The target was the dual-action ribosomal maturation protein DarP from Gammaproteobacteria.

Target sequence: MNEREYAVRPNKTQIKREIKVLNELGQELIKMPESALKKVPLSDAMRQAVKDGKRFQRGALQRQLRRIATLMQEEDVEAIQLELARQKQPSKQQTAELHQLEQWRDRLIAGDEGLLTDLIDQFPVIDRQHIRQLVRNAANEQKRNKPPKSARLLFKYLAEIKRPTLAPDGLETDPTSEDADNHSSE

Starting minibinder sequence: NEERELAREAKRLFRELYREAKRKGKVSLSREEYEYALDFAEVLARRNPGNIREYIAGFIKGLEEEEQQ

Predicted structure:
């Protein structure tokens, strides 16, 4: 295993901060509801240790927390921290995603074929013909200064490509004008 | 059906929370930005149908924080 060298060796204070971080991660994992915990990238051993810790109190809990901190040294701590940060501060991730989607929309409408190819390769769920039609229609709307109907459809399509699909056979209807306010002139 | 109902609820919640934030001067979106944010709120709701209010409130908080910058 290669180590990153910054020519700075950890002193006693730095080592103590790292151990504190691992202990805090273990405590946080134990407090998480099971549904949130399922999303955290943990090894099987760590997942079981956390589940056991949820049943423990007092001294048994403290012993389990030490075991979890030891196991954490073999985990991908950065991946764990990323998922916990995502769950703690969803507002920043949500706005970052919004801005990424806005940039994708604008670049695709401007004719960025490289981005289009990358997205199709990255997200196999994308219907190649459908997305190309949306991009073409959105570009025409922009060129003619029409209301951005297709650009909004493109944005929404891009926003949904990461979402797990519901049962495909059960999602067959479009909104009707009677109950849909999506066409309102806002 | 459930997806249409979810979409309507998400839009209603977004409009409610956004109006309050705008009234307090914490957020200001153009008309076009507002419509895209509303569409995104529907996506957030579909990803997390059991926690719609929490995720939409978090999204608006994110917009408020960007306004401070």
């Amino acid at each position: 295993m290669n180590e990153r060298e910054y020519a700075v060796r950890p002193n006693k204070t730095q080592i103590k901060r790292e151990i504190k971080v691992l202990n805090e991660l273990g405590q946080e994992l134990i407090k998480m509801p099971e549904s949130a915990l399922k999303k955290v990238p943990l090894s099987d051993a760590m997942r079981q240790a956390v589940k056991d810790g949820k049943r423990f109190q007092r001294g048994a809990l403290q012993r389990q927390l030490r075991r979890i901190a030891t196991l954490m040294q073999e985990e991908d701590v950065e991946a764990i921290q990323l998922e916990l940060a995502r769950q703690k501060q969803p507002s920043k991730q949500q706005t970052a995603e919004l801005h990424q989607l806005e940039q994708w929309r604008d670049r695709l409408i401007a004719g960025d074929e490289g981005l289009l190819t990358d997205l199709i390769d990255q997200f196999p769920v994308i219907d190649r013909q459908h997305i190309r039609q949306l991009v073409r229609n959105a570009a025409n709307e922009q060129k003619r200064n029409k209301p951005p109907k297709s650009a909004r459809l493109l944005f929404k399509y891009l926003a949904e490509i990461k979402r797990p699909t519901l049962a495909p056979d059960g999602l067959e209807t479009d909104p009707t004008s009677e109950d849909a306010d999506n066409h309102s002139s806002e | 059906n459930e997806e249409r109902e979810l979409a309507r609820e998400a839009k209603r919640l977004f409009r409610e929370l956004y109006r309050e934030a705008k009234r307090k001067g914490k957020v200001s979106l153009s008309r076009e930005e507002y419509e895209y944010a509303l569409d995104f709120a529907e996506v957030l709701a579909r990803r997390n149908p059991g926690n719609i209010r929490e995720y939409i409130a978090g999204f608006i908080k994110g917009l408020e924080e960007e306004e401070q910058q």

All structures and binding effects were predicted from modelled interfaces, and none was measured.

The E35D+Y36L+G62L variant was predicted to be far less able to bind the target than the starting design. On the binder's second helix, Y36 had rested against target R105, A151, R152 and F155. The smaller leucine kept only F155 of these, meeting L98 and E102 instead, while binder D35 lost the salt bridge that E35 had made to target R152. The pose shifted, and third-helix contacts with target Q94 and T95 were lost. Any of the changes could have contributed, and the starting sequence remained the working design.

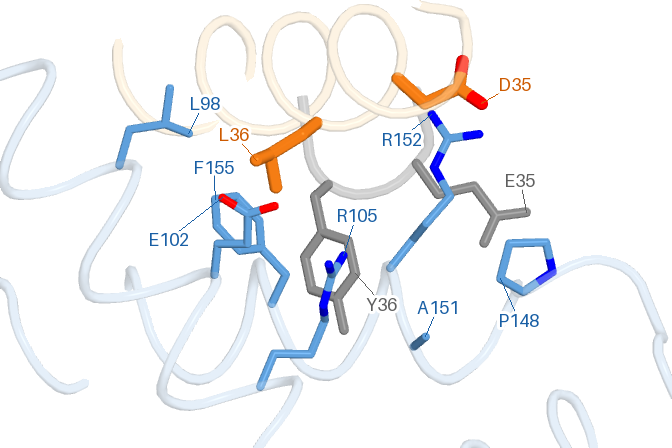
Y36L and E35D near target R105, R152 and F155, with old side chains gray, new ones orange and target residues blue. In every panel, a dashed line is a polar contact in that particular model; some don't hold up in repeat predictions, and the text doesn't count them.

Carrying R4E+E35L+G58S+F59L, the binder was expected to be much weaker than the working design. No reliable pose emerged, so only the old contacts offered clues. Leucine could not reproduce the salt bridge from binder E35 to target R152, and F59L removed a third-helix ring that had lain against target Q94, T95 and L98. Whether either loss mattered could not be told from this variant.

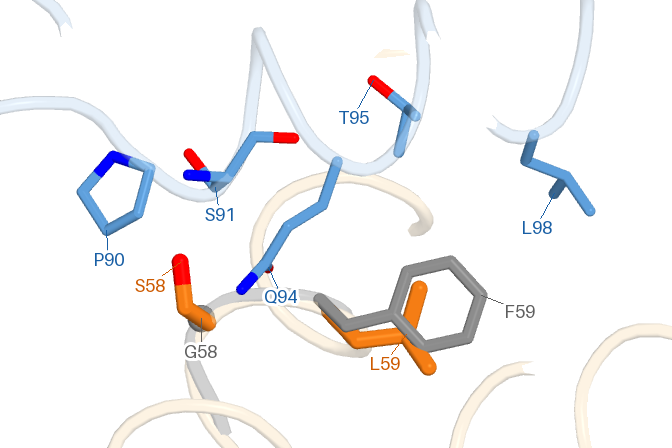
F59L and G58S laid onto the earlier pose, beside target S91, Q94, T95 and L98.

The next variant, R4I+E42K+R46E+N48D, was computed to bind far more weakly than the working design. On the second helix, binder E42 had paired with target K156, and binder R46 with target E160. Reversing both charges would set like against like at each site, a plausible reason why the binder could not be placed with confidence.

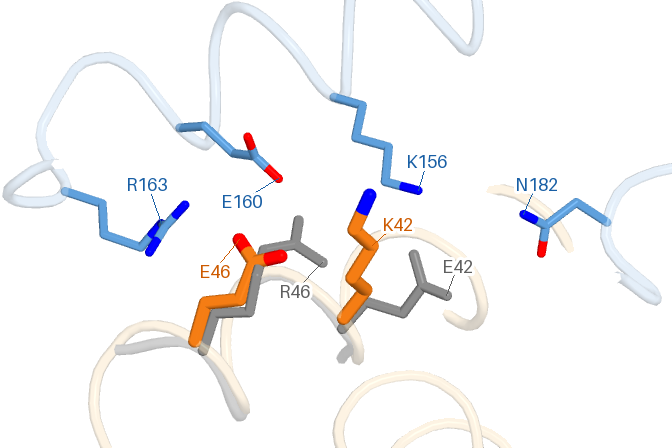
R46E and E42K laid onto the earlier pose, near target K156 and E160.

With R4I+K11R+E35D+L63R in place, the target was predicted to be engaged less well than by the working design. Binder D35 kept the salt bridge to target R152, and R63 on the third helix reached target L98 as well as T95. However, the pose moved, and although binder Y55 gained contact with target P90, binder E66 lost its hydrogen bond and packing with target T95. That loss may have outweighed the gains. Neither first-helix position made lasting contact.

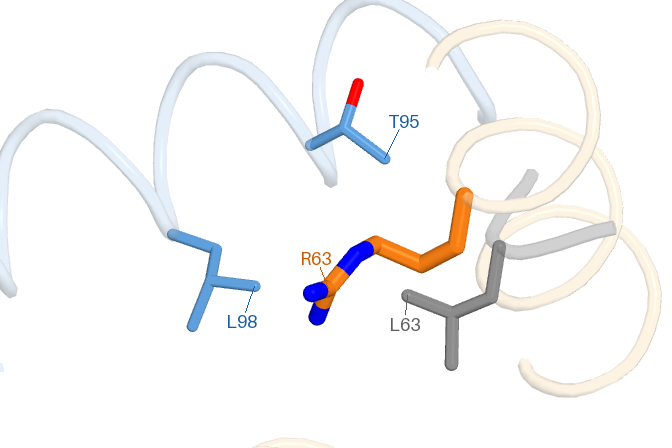
L63R beside target T95 and L98.

Within the binder, the R15L+E42T+F59M+L63A changes sharply decreased predicted affinity, and no dependable pose was found. Threonine lacked the charge with which binder E42 had paired with target K156. On the third helix, a flexible methionine and a small alanine replaced side chains that had both leaned on target T95. Charge pairing and packing may therefore have suffered together.

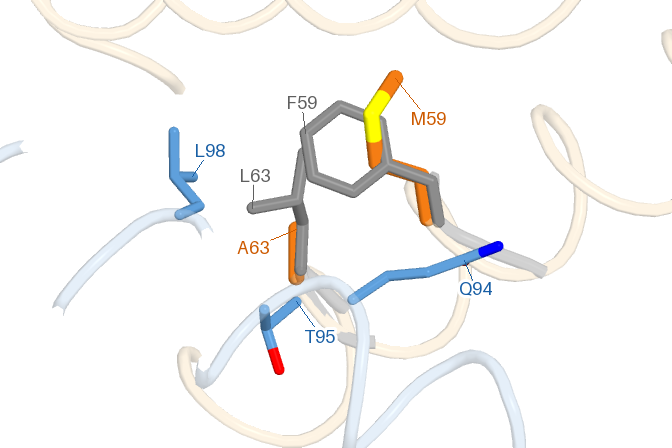
F59M and L63A superimposed on the earlier pose, with target Q94, T95 and L98.

Y34F+E42D+R46F rendered the binder far less potent in predicted binding, and its position on the target became uncertain. Phenylalanine could not replace the salt bridge from binder R46 to target E160. Aspartate preserved the charge at binder position 42 but, being a methylene shorter, may have reached target K156 less easily. Binder Y34 had made no consistent contact.

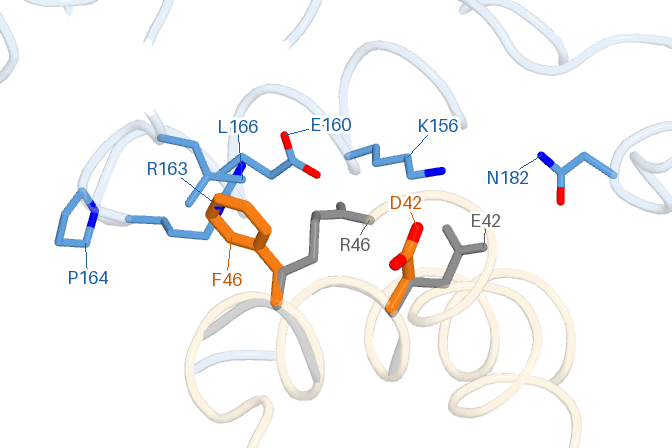
R46F and E42D laid onto the earlier pose, near target K156, E160 and R163.

The Y34E+D39Y+R46H+E66A variant was thought, from the modelling, to be much less able to bind the target. It gave no trustworthy pose. Binder D39 and R46 had formed salt bridges with target R152 and E160, and binder E66 had hydrogen-bonded to target T95 and H99. Tyrosine, a mostly neutral histidine and alanine were probably poor substitutes at these polar sites.

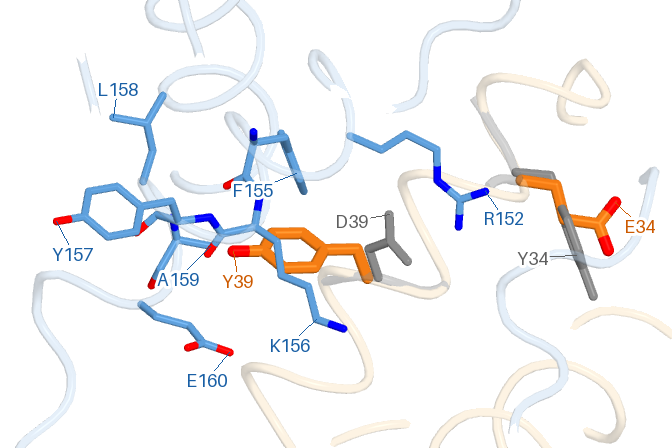
D39Y and Y34E superimposed on the earlier pose, with target R152, F155 and K156.

Carrying N1S+R4E+K24E+F59L, the binder was predicted to be stronger than the working design. The first three changes lay at the amino terminus and on the first helix, without steady target contact. In a shifted pose, binder L59 kept its backbone hydrogen bond to target Q94 but gave up the ring's packing, so the contacts did not explain the gain. All four changes were carried forward into the new working design.

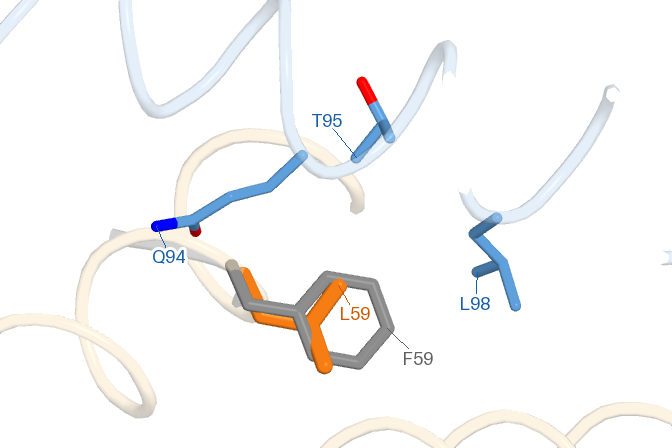
F59L beside target Q94, T95 and L98, with the old binder laid onto the new pose.

On evaluation, E35D+N48D+G62S was computed to bind far more weakly than the working design. Binder S62, on the third helix, added hydrogen bonds to target T95 and the backbone of S91, and binder D35 still paired with target R152. Meanwhile, binder G58 lost a backbone hydrogen bond to target S91, and binder E66 no longer packed against target T95. A side chain at position 62 may have disturbed the close approach that glycine allowed, although the contacts hardly accounted for so large a decline.

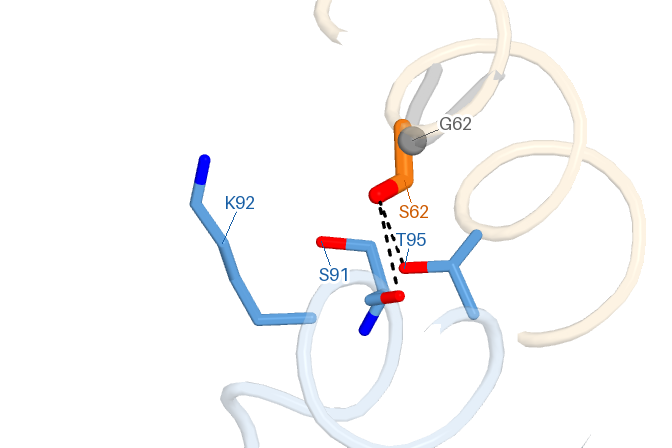
G62S near target S91, K92 and T95, with the old binder laid onto the new pose.

With Y36R+V43L+L59M+G62D in place, modelled engagement of the target was far worse than with the working design, and no convincing pose formed. Arginine at binder position 36 would have faced target R105 and R152, inviting repulsion. Larger side chains at binder positions 43 and 62 might also have crowded target A159 and T95, respectively.

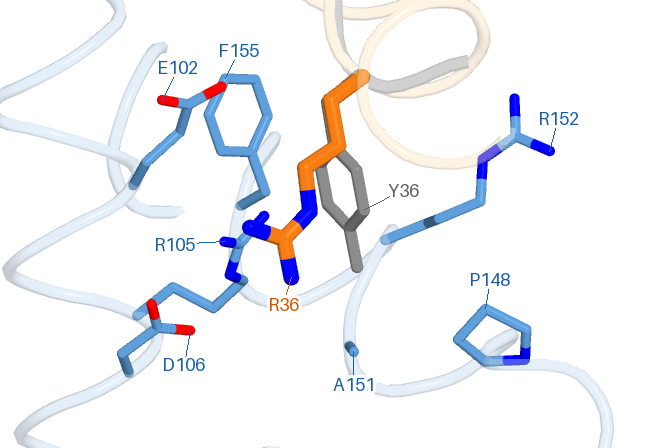
Y36R laid onto the earlier pose, among target R105, A151, R152 and F155.

Within the binder, Y36F+N51E+Y55N decreased the expected affinity for the target. Binder F36 retained the tyrosine's packing partners, suggesting that the ring supplied most of that fit, and binder N55 hydrogen-bonded to target Q94. However, binder loop position 51 lost a glancing contact with target S35, and binder E66 lost its hydrogen bond to target T95. The decline could not be assigned to the missing hydroxyl at position 36 alone.

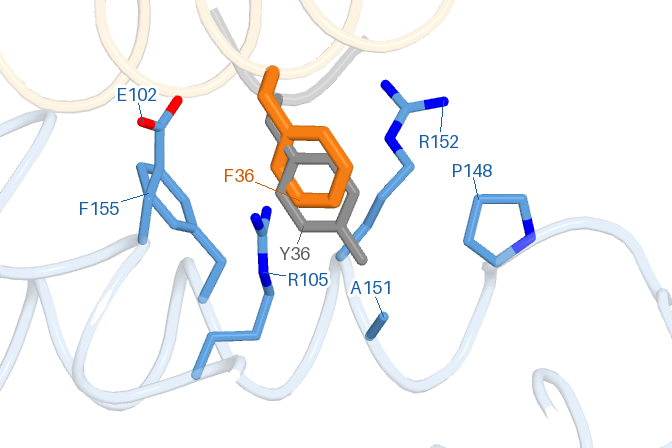
Y36F among target R105, A151, R152 and F155.

F40M+R46G+G58E rendered the binder much less potent in computed binding. Binder F40 had sat in the middle of the interface, against target Q94, E97, L98, L101 and F155, a partly hydrophobic patch well suited to a broad ring. The pose shifted, and none of the new residues held a steady contact. The loss of that packing, of the salt bridge to target E160 and of the hydrogen bond to target S91 could each have contributed.

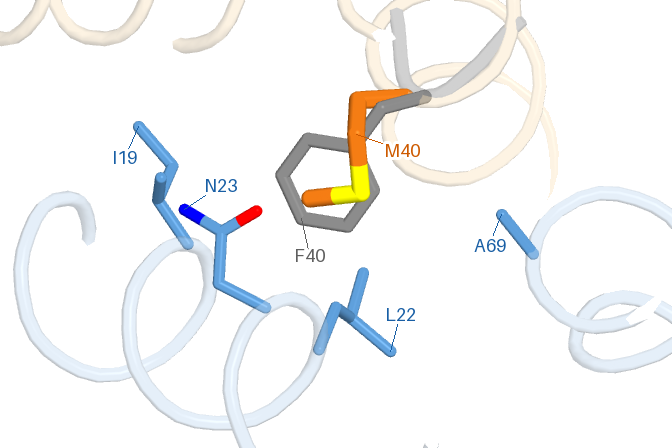
F40M with target I19, L22, N23 and A69, the old binder laid onto the new pose.

The Y36E+A57L+L59T variant was predicted to leave the binder far less able to bind the target. It adopted a different pose, in which binder E36 formed a salt bridge with target K16 and binder T59 touched target P10. The new charge pair was apparently no substitute for the original arrangement, with its aromatic ring against target R105, R152 and F155.

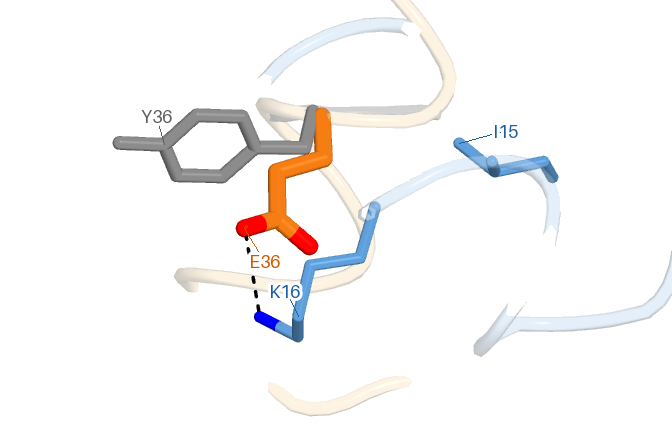
Y36E near target I15 and K16, with the old binder laid onto the new pose.

Carrying E33K+G58S+L59F, the binder was expected to be stronger than the working design. Where binder G58 had hydrogen-bonded through its own backbone to target S91, serine bonded to the backbone of S91 and to target Q94. Its small hydroxyl side chain seemed to suit this close, polar site. Restored binder F59 again lay against target Q94, T95 and L98, while binder K33 made no lasting contact. No single change could be credited, and all three entered the working design.

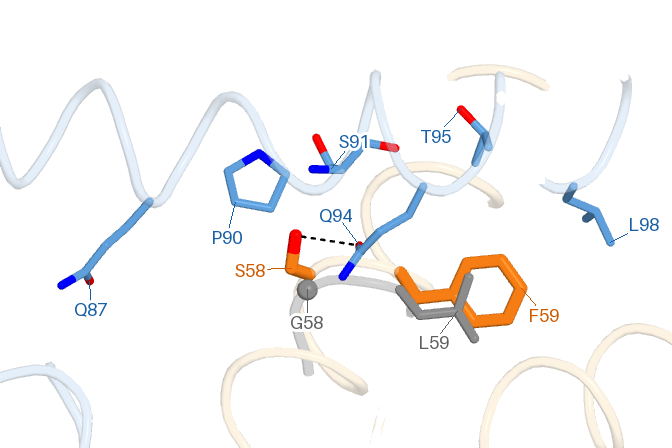
L59F and G58S beside target S91, Q94, T95 and L98.

When evaluated, Y36Q+F40M+R47K+L63K was computed to bind far more weakly than the working design, with no well-defined pose. It removed both binder rings that had rested on target F155, probably a serious loss of packing. Lysine kept the charge of binder R47 but lacked the branched guanidinium group that may have helped it engage both target E97 and the backbone of A159.

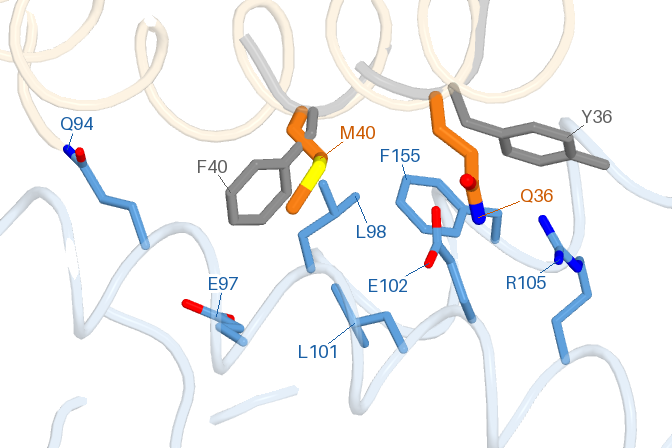
F40M and Y36Q superimposed on the earlier pose, with target L98, L101, R105 and F155.

With E35L+I52V+Y55A+F59L in place, the target was predicted to be engaged about as well as by the working design, which was retained. Binder L35 still touched target R152 without a salt bridge, binder L59 kept only its backbone hydrogen bond to target Q94, and binder positions 55 and 58 lost their hydrogen bonds. These interactions thus appeared dispensable here. The sequence also contained all of R4E+E35L+G58S+F59L, which had fared so poorly earlier, suggesting that their effect depended on the surrounding sequence.

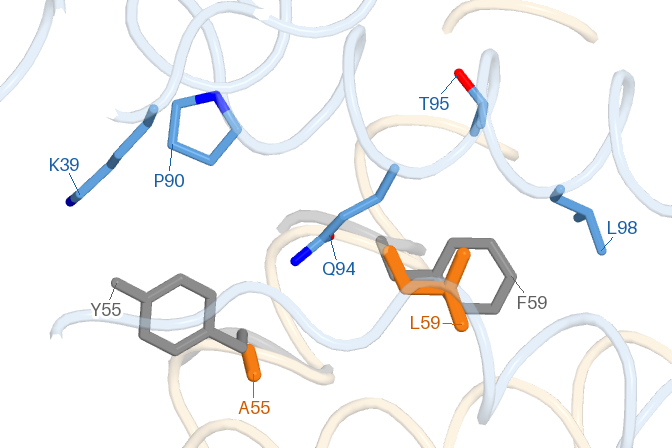
F59L and Y55A near target P90, Q94, T95 and L98.

Within the binder, K26L+I52V+E64V left predicted affinity essentially unaltered. Position 26 lay in a loop, and positions 52 and 64 on the third helix. None engaged the target consistently before or after, which probably explained the indifference. The changes were not carried forward.

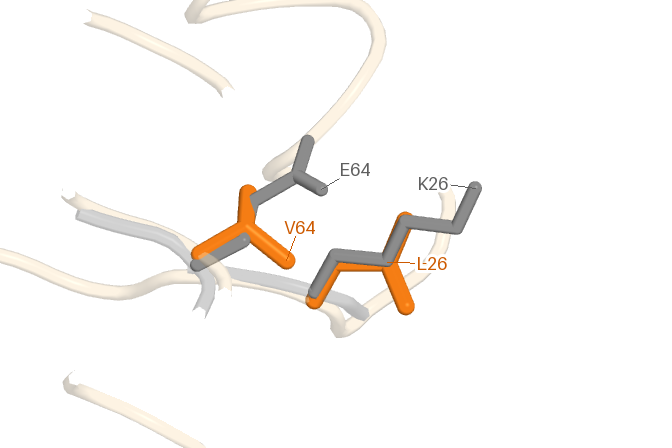
K26L and E64V, with the old binder laid onto the new pose and no target residue near enough to draw.

The best design overall differed from the start by N1S+R4E+K24E+E33K+G58S, position 59 having returned to phenylalanine. It was predicted to bind better than the starting design, through a confidently modelled interface.

Final sequence: SEEEELAREAKRLFRELYREAKREGKVSLSREKYEYALDFAEVLARRNPGNIREYIASFIKGLEEEEQQ

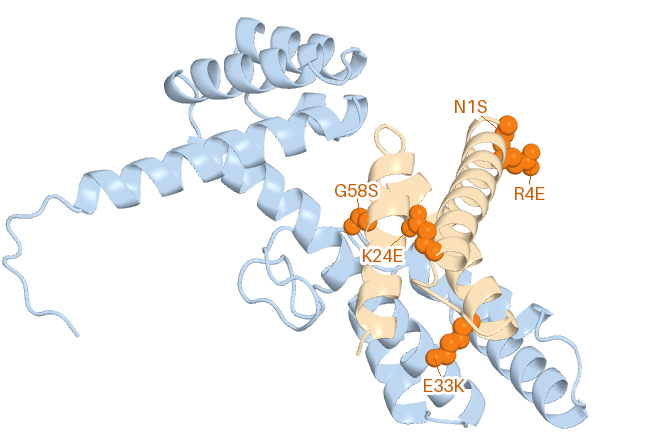
The final complex, with the target pale blue, the binder pale orange and side chains that differ from the start as orange spheres.

For this target, the predictions favored a second helix with an aromatic center: binder Y36 against target R105, A151, R152 and F155, and binder F40 against target L98, L101 and F155, supported by the aliphatic binder residues V43 and L44. Around it they favored complementary charges, with acidic binder D39 and E42 facing target R152 and K156, and binder R46 and R47 facing target E160 and E97. Binder E35 also paired with target R152, although leucine was tolerated there in one setting.

On the binder's third helix, the favored arrangement placed a small polar S58 near target S91 and Q94, phenylalanine or leucine at position 59, glycine at 62, leucine at 63, and E66 within hydrogen-bonding reach of target T95 and H99. Because changes always came in groups, the cautions applied to combinations. The predictions disfavored those that replaced either central aromatic residue, disturbed the charge pairs at binder positions 39, 42, 46 or 47, shortened E35 to aspartate, or added a side chain at position 62, even when new contacts appeared in return.